# Side-chain swaps in a nanobody against a Toprim domain-containing protein

The target was a Toprim domain-containing protein from Candidatus Woesearchaeota.

Target sequence: MILVPRRTNPKNIPDLDKIINWWKTLKKASLKNIIIVQRKRDSKALLNLRCKNVIYETKPLEDFIEKVYNKQKPVILLYDGTRPGDKAAEKIKSLLQQRKIKVNTRFRKLLYTFKDRTIAGIWKTIKRNAGSIRVQKELPLM

Starting nanobody, numbered sequentially rather than by an antibody scheme: QVQLVESGGGLVQAGGSLRLSCAASGSLSLAFRVGWYRQAPGKQRELVAAIVLEVFQNYADSVKGRFTLSRDNAKNTVYLQMNSLKPEDTAVYYCNVRRRGDYWGQGTQVTVSS

Nothing was measured at the bench: all structures and effects on binding are a model's predictions.

## CDR1 and the target helices

Round 1 introduced L30I+F32I+N58A+R98Q. Judged against the starting design, the first reference, this variant's predicted hold on the target was looser. Binder F32 had rested against target L16, I20, I126, N129 and A130, whereas the other replaced residues made fleeting contact at most. Disturbing that largely hydrophobic patch may have mattered, but the variant could not be placed reliably, and no single swap could be blamed.

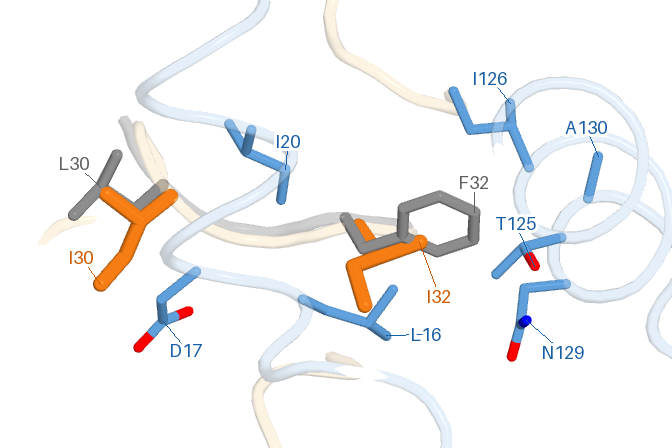
F32I and L30I overlaid on the earlier pose near target L16, D17, I20 and I126, with old side chains gray, new ones orange and target residues blue. Each close-up shows one of several predicted models, with close polar atoms joined by dashes; some don't hold up in repeat predictions, and the text doesn't count them.

In round 2, with S29L, the predicted strength of binding shrank. Binder S29 had hydrogen-bonded to target K24 through its backbone, which leucine could in principle also do. The variant's position was uncertain, so contacts offered no explanation.

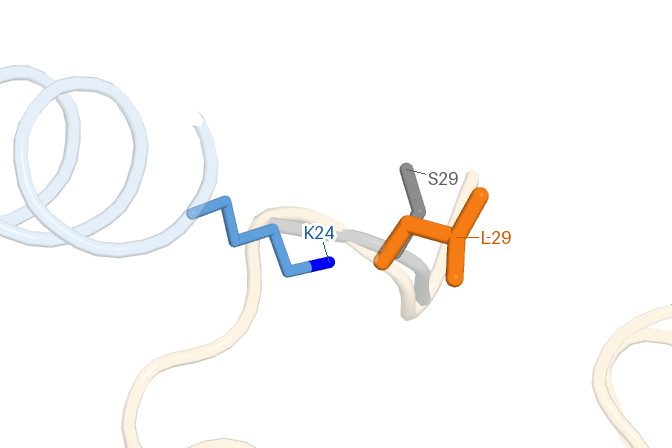
S29L overlaid on the earlier pose beside target K24.

The F32L variant was assessed in round 3, and its predicted binding was judged far better. Leucine kept target L16, I20, N129 and A130 but left I126. As the nanobody shifted, its L30 settled against target D17 and I20, and its R33 hydrogen-bonded to the backbone of target A130, although CDR2 gave up some packing. A smaller, more flexible hydrophobic side chain probably let the loop seat better. This variant became the reference.

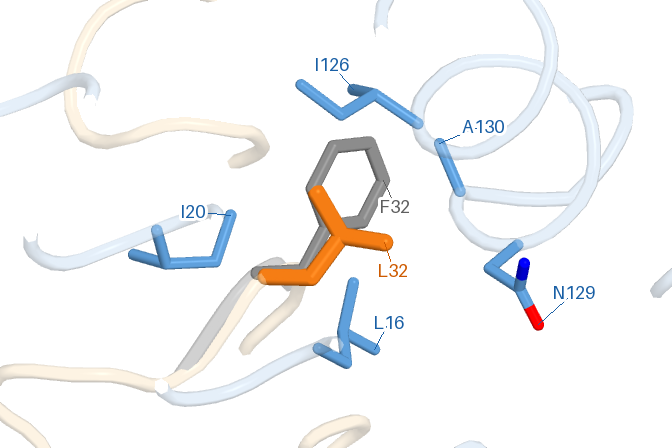
F32L among target L16, I20, I126, N129 and A130, with the old binder overlaid on the new pose.

Round 4 combined L30M+L32V+F56I+D102E. Computationally, this binder bound unfavorably compared with the reference, which was kept. Binder M30 preserved leucine's contacts, but the shorter V32 no longer reached target L16. In CDR2, I56 retained target R50 while trading V135 and E138 for Q136, and in CDR3, E102 lost target P10. Any of these changes could have contributed.

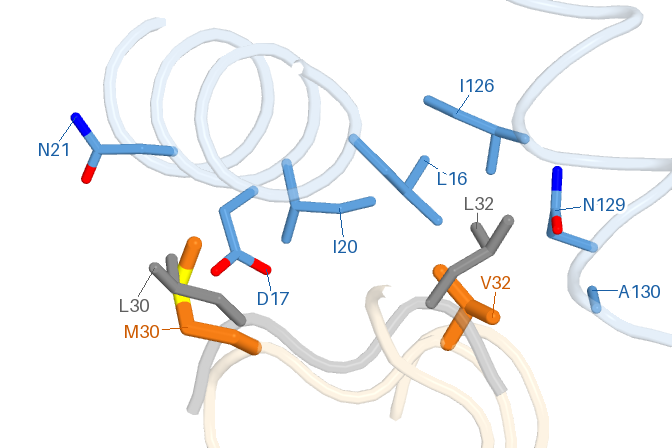
L32V and L30M near target L16, D17, I20, N21 and A130.

Applied to the reference in round 5, S29D was predicted to be neutral for binding and was not adopted. The pose moved, yet the backbone hydrogen bond to target K24 survived. Aspartate formed no salt bridge with that lysine, suggesting that a nearby opposite charge was not enough to help.

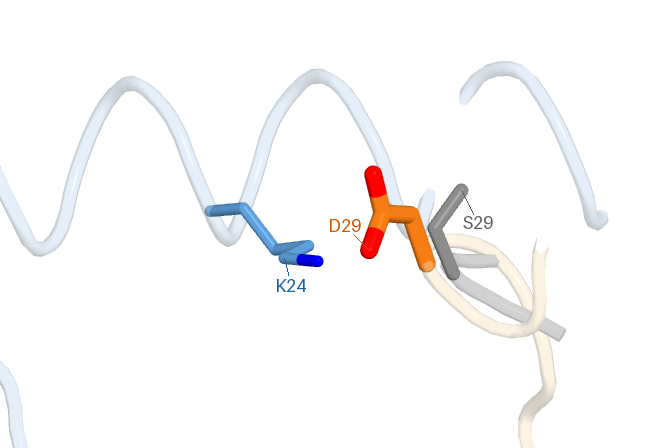
S29D beside target K24.

## CDR2 and the charged contacts

The round 6 variant, F56W+Q57Y+N58F+R98Y, was built from the reference and was predicted to be much the weaker binder. Binder W56 met target N48 in place of R50, V135 and E138, while Y57, like the glutamine before it, only grazed the target. Binder F58 lost asparagine's hydrogen bond to the backbone of target R134, and Y98 lost arginine's bonds to target N129 and the K11 backbone. The nanobody shifted, plausibly because bulky rings could not reproduce those polar contacts, though their separate effects were unknown.

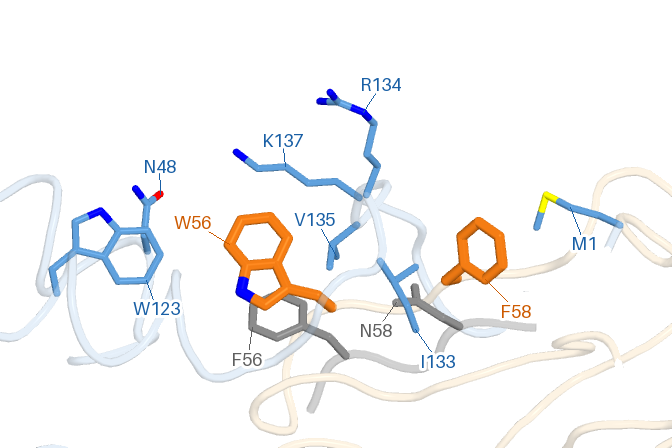
F56W and N58F with target M1, N48, I133, R134 and V135.

Round 7 tested R33V+E54Q+F56M+R99V. Judged against the reference, the variant's modelled grip was looser. Binder V33 could not hydrogen-bond to target A130 as arginine had, and M56 kept only target R50. Binder Q54 lay against target W23 and K24 but lacked glutamate's salt bridge to K24, and V99 lacked arginine's bridge to target D17. Losing these charge pairs was a likely cost, although the swaps were not separated here.

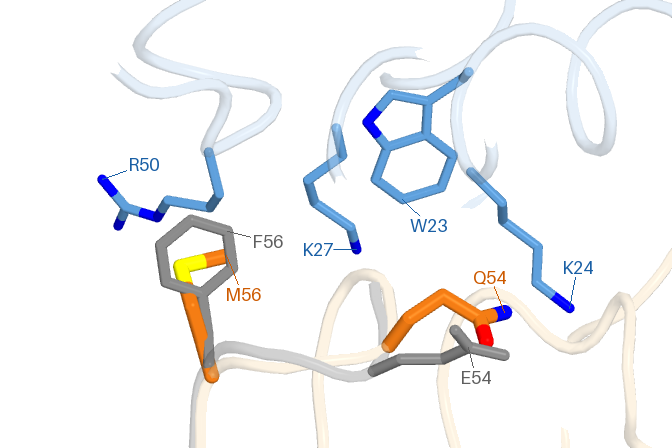
F56M and E54Q near target W23, K24, K27 and R50, with the old binder overlaid on the new pose.

With R99V alone in round 8, the expected strength of binding fell. Binder R99 had both lain along target D17 and paired with its charge, whereas the short, neutral valine merely brushed L16 and D17. The pose shifted, and binder R98 lost its hydrogen bond to target N129. The result suggested that this CDR3 position needed arginine's reach and positive charge.

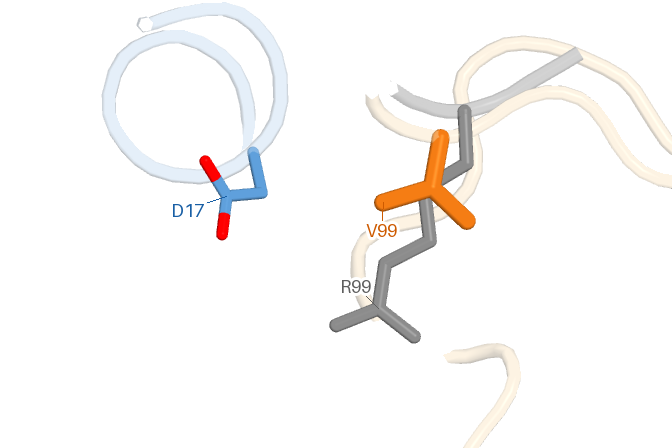
R99V beside target D17.

## CDR1 and CDR3 around target D17

Round 9 compared L30G with the reference, and its predicted binding was judged far worse. Binder L30 had covered target D17, I20 and N21. Glycine has no side chain to fill that space and also makes a loop more flexible. Either effect could have been responsible, but the model found no dependable placement from which to tell.

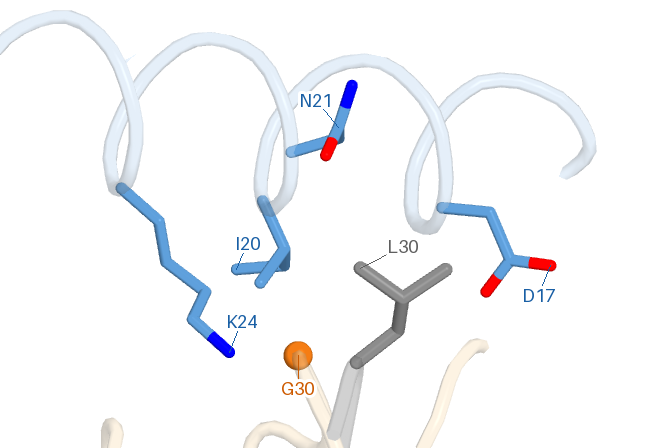
L30G overlaid on the earlier pose near target D17, I20, N21 and K24.

Round 10 brought L32F+R33F+E54K+R100F. In the calculations, this binder compared very unfavorably with the reference, and its pose was unresolved. Restoring binder F32 undid the gain of round 3, and F33 removed the side chain that bonded to target A130. Binder K54 put a positive charge where glutamate had paired with target K24, while F100 replaced an arginine lying against target D17. Each was a plausible liability.

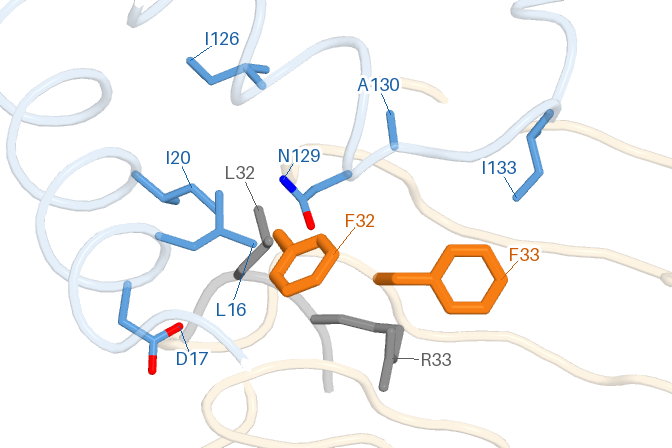
L32F and R33F with target L16, I20, I126, N129, A130 and I133.

In round 11, L30G+V55T+N58K+R100S was predicted to be detrimental to binding. Binder G30 made only slight contact, T55 stayed as peripheral as valine, and K58 lost the hydrogen bond to target R134. In the shifted pose, binder S100 skimmed the target without arginine's backbone-to-backbone bond to I13. Since L30G had been damaging by itself, this outcome said little about serine.

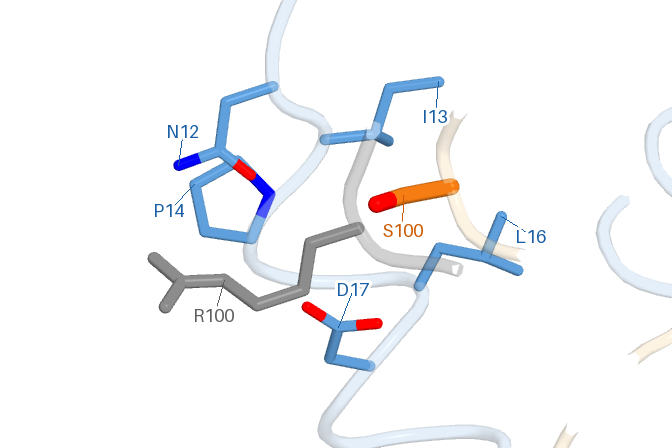
R100S near target N12, I13, P14, L16 and D17.

The R100K variant of round 12 was predicted to be neither a stronger nor a weaker binder, so the reference stood. Lysine kept the backbone bond to target I13 and the contact with D17, and added P14, while binder N58 and R99 lost some packing. Arginine's guanidinium group was apparently dispensable at this position.

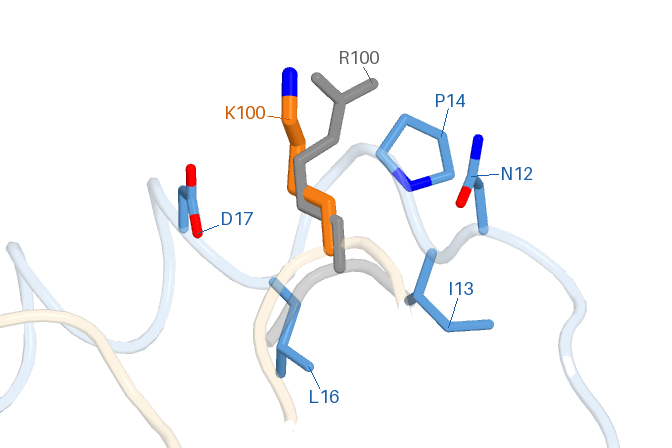
R100K near target N12, I13, P14, L16 and D17.

Round 13 introduced S29R+L32V+R100S+D102V. Against the reference, its predicted hold on the target was firmer, and all four swaps were carried forward. Binder S100 kept the backbone bond to target I13 and added hydrogen bonds to I13 and to both the backbone and side chain of D17. A small hydroxyl-bearing residue may have let CDR3 nestle closer.

Binder R29 gained a hydrogen bond to target N21 and kept its backbone bond to K24, despite their like charges. Binder V102 touched target P10 as aspartate had, while V32 lost target L16 and N129. The gain belonged to the combination, and not every swap need have helped.

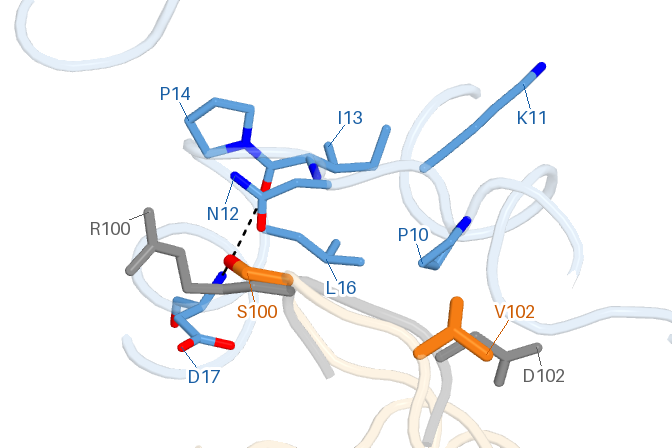
R100S and D102V with target P10, K11, I13, P14 and D17.

## The hydrophobic patch under binder position 32

With V32L in round 14, the predicted strength of binding grew, and this variant became the reference. Valine had touched only target I20 and A130, whereas leucine, one carbon longer, also reached L16, I126 and N129. It probably filled the patch more completely. The comparison also implied that the previous round had gained in spite of its valine.

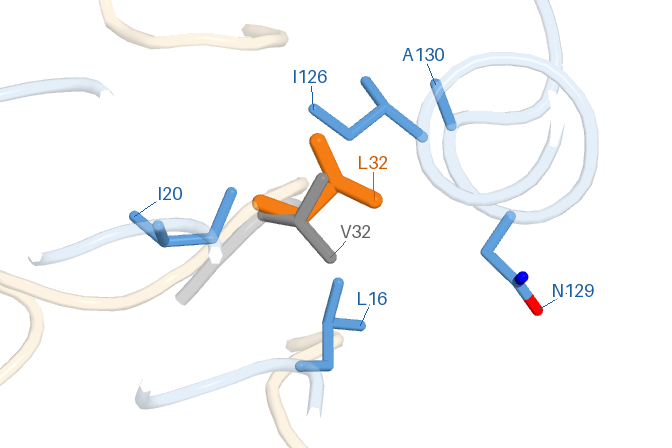
V32L among target L16, I20, I126, N129 and A130.

The L32Y variant was assessed in round 15, and its predicted binding was judged far worse. Tyrosine gained a hydrogen bond to the backbone of target N129 but lost I126. The nanobody shifted, and its R98 and R99 lost packing against target L16 and D17, respectively. As with phenylalanine, a rigid ring seemed to suit this site poorly, and new polar contacts did not compensate.

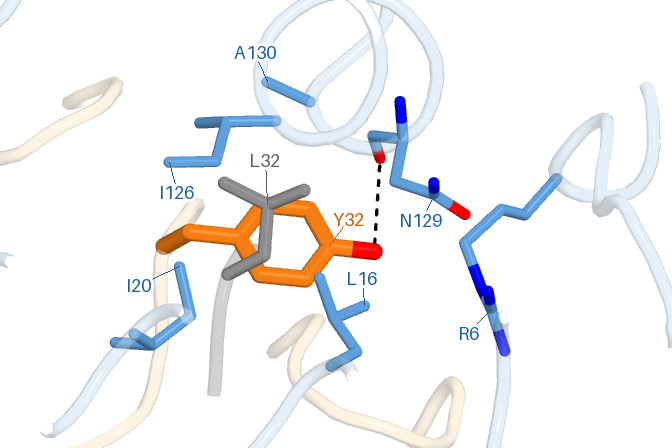
L32Y with target R6, L16, I20, I126, N129 and A130.

## The interface as a whole

The best design was the round 14 variant, which differed from the start by S29R+F32L+R100S+D102V. It was predicted to bind far better than the starting nanobody, and its interface was modelled with confidence.

Final sequence: QVQLVESGGGLVQAGGSLRLSCAASGSLRLALRVGWYRQAPGKQRELVAAIVLEVFQNYADSVKGRFTLSRDNAKNTVYLQMNSLKPEDTAVYYCNVRRSGVYWGQGTQVTVSS

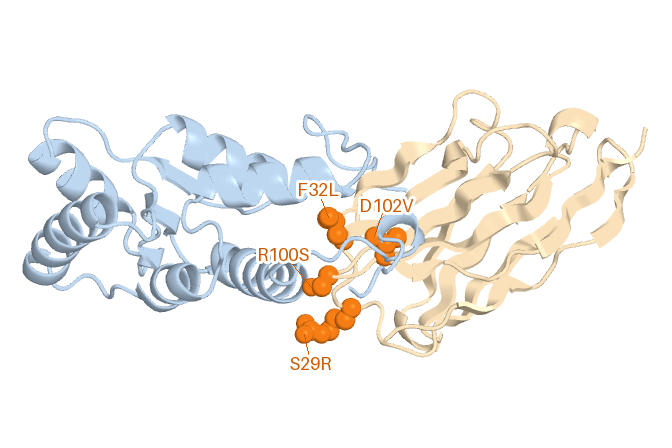
The final complex, with the target pale blue, the binder pale orange and side chains that differ from the start shown as orange spheres.

The predictions favored a medium-sized aliphatic side chain at binder position 32, against target L16, I20, I126, N129 and A130. Leucine outperformed the shorter valine and the aromatic phenylalanine and tyrosine in direct comparisons. They also favored leucine over glycine at binder position 30, beside target D17 and N21, and arginine over valine at 99, paired with D17.

Other preferences rested on combined swaps and were less certain. Serine at binder position 100 hydrogen-bonded extensively with target I13, P14 and D17. Binder position 29 gripped target K24 through its backbone and accommodated serine, aspartate or arginine, although leucine alone fared worse. Binder E54 paired with target K24, R33 and R98 bonded to the target backbone, and V52, L53 and F56 supplied CDR2 packing. On these predictions, a designer should preserve those contacts and avoid a ring at 32, an empty space at 30, loss of the salt bridges, and wholesale replacement of polar contact residues with aromatic ones.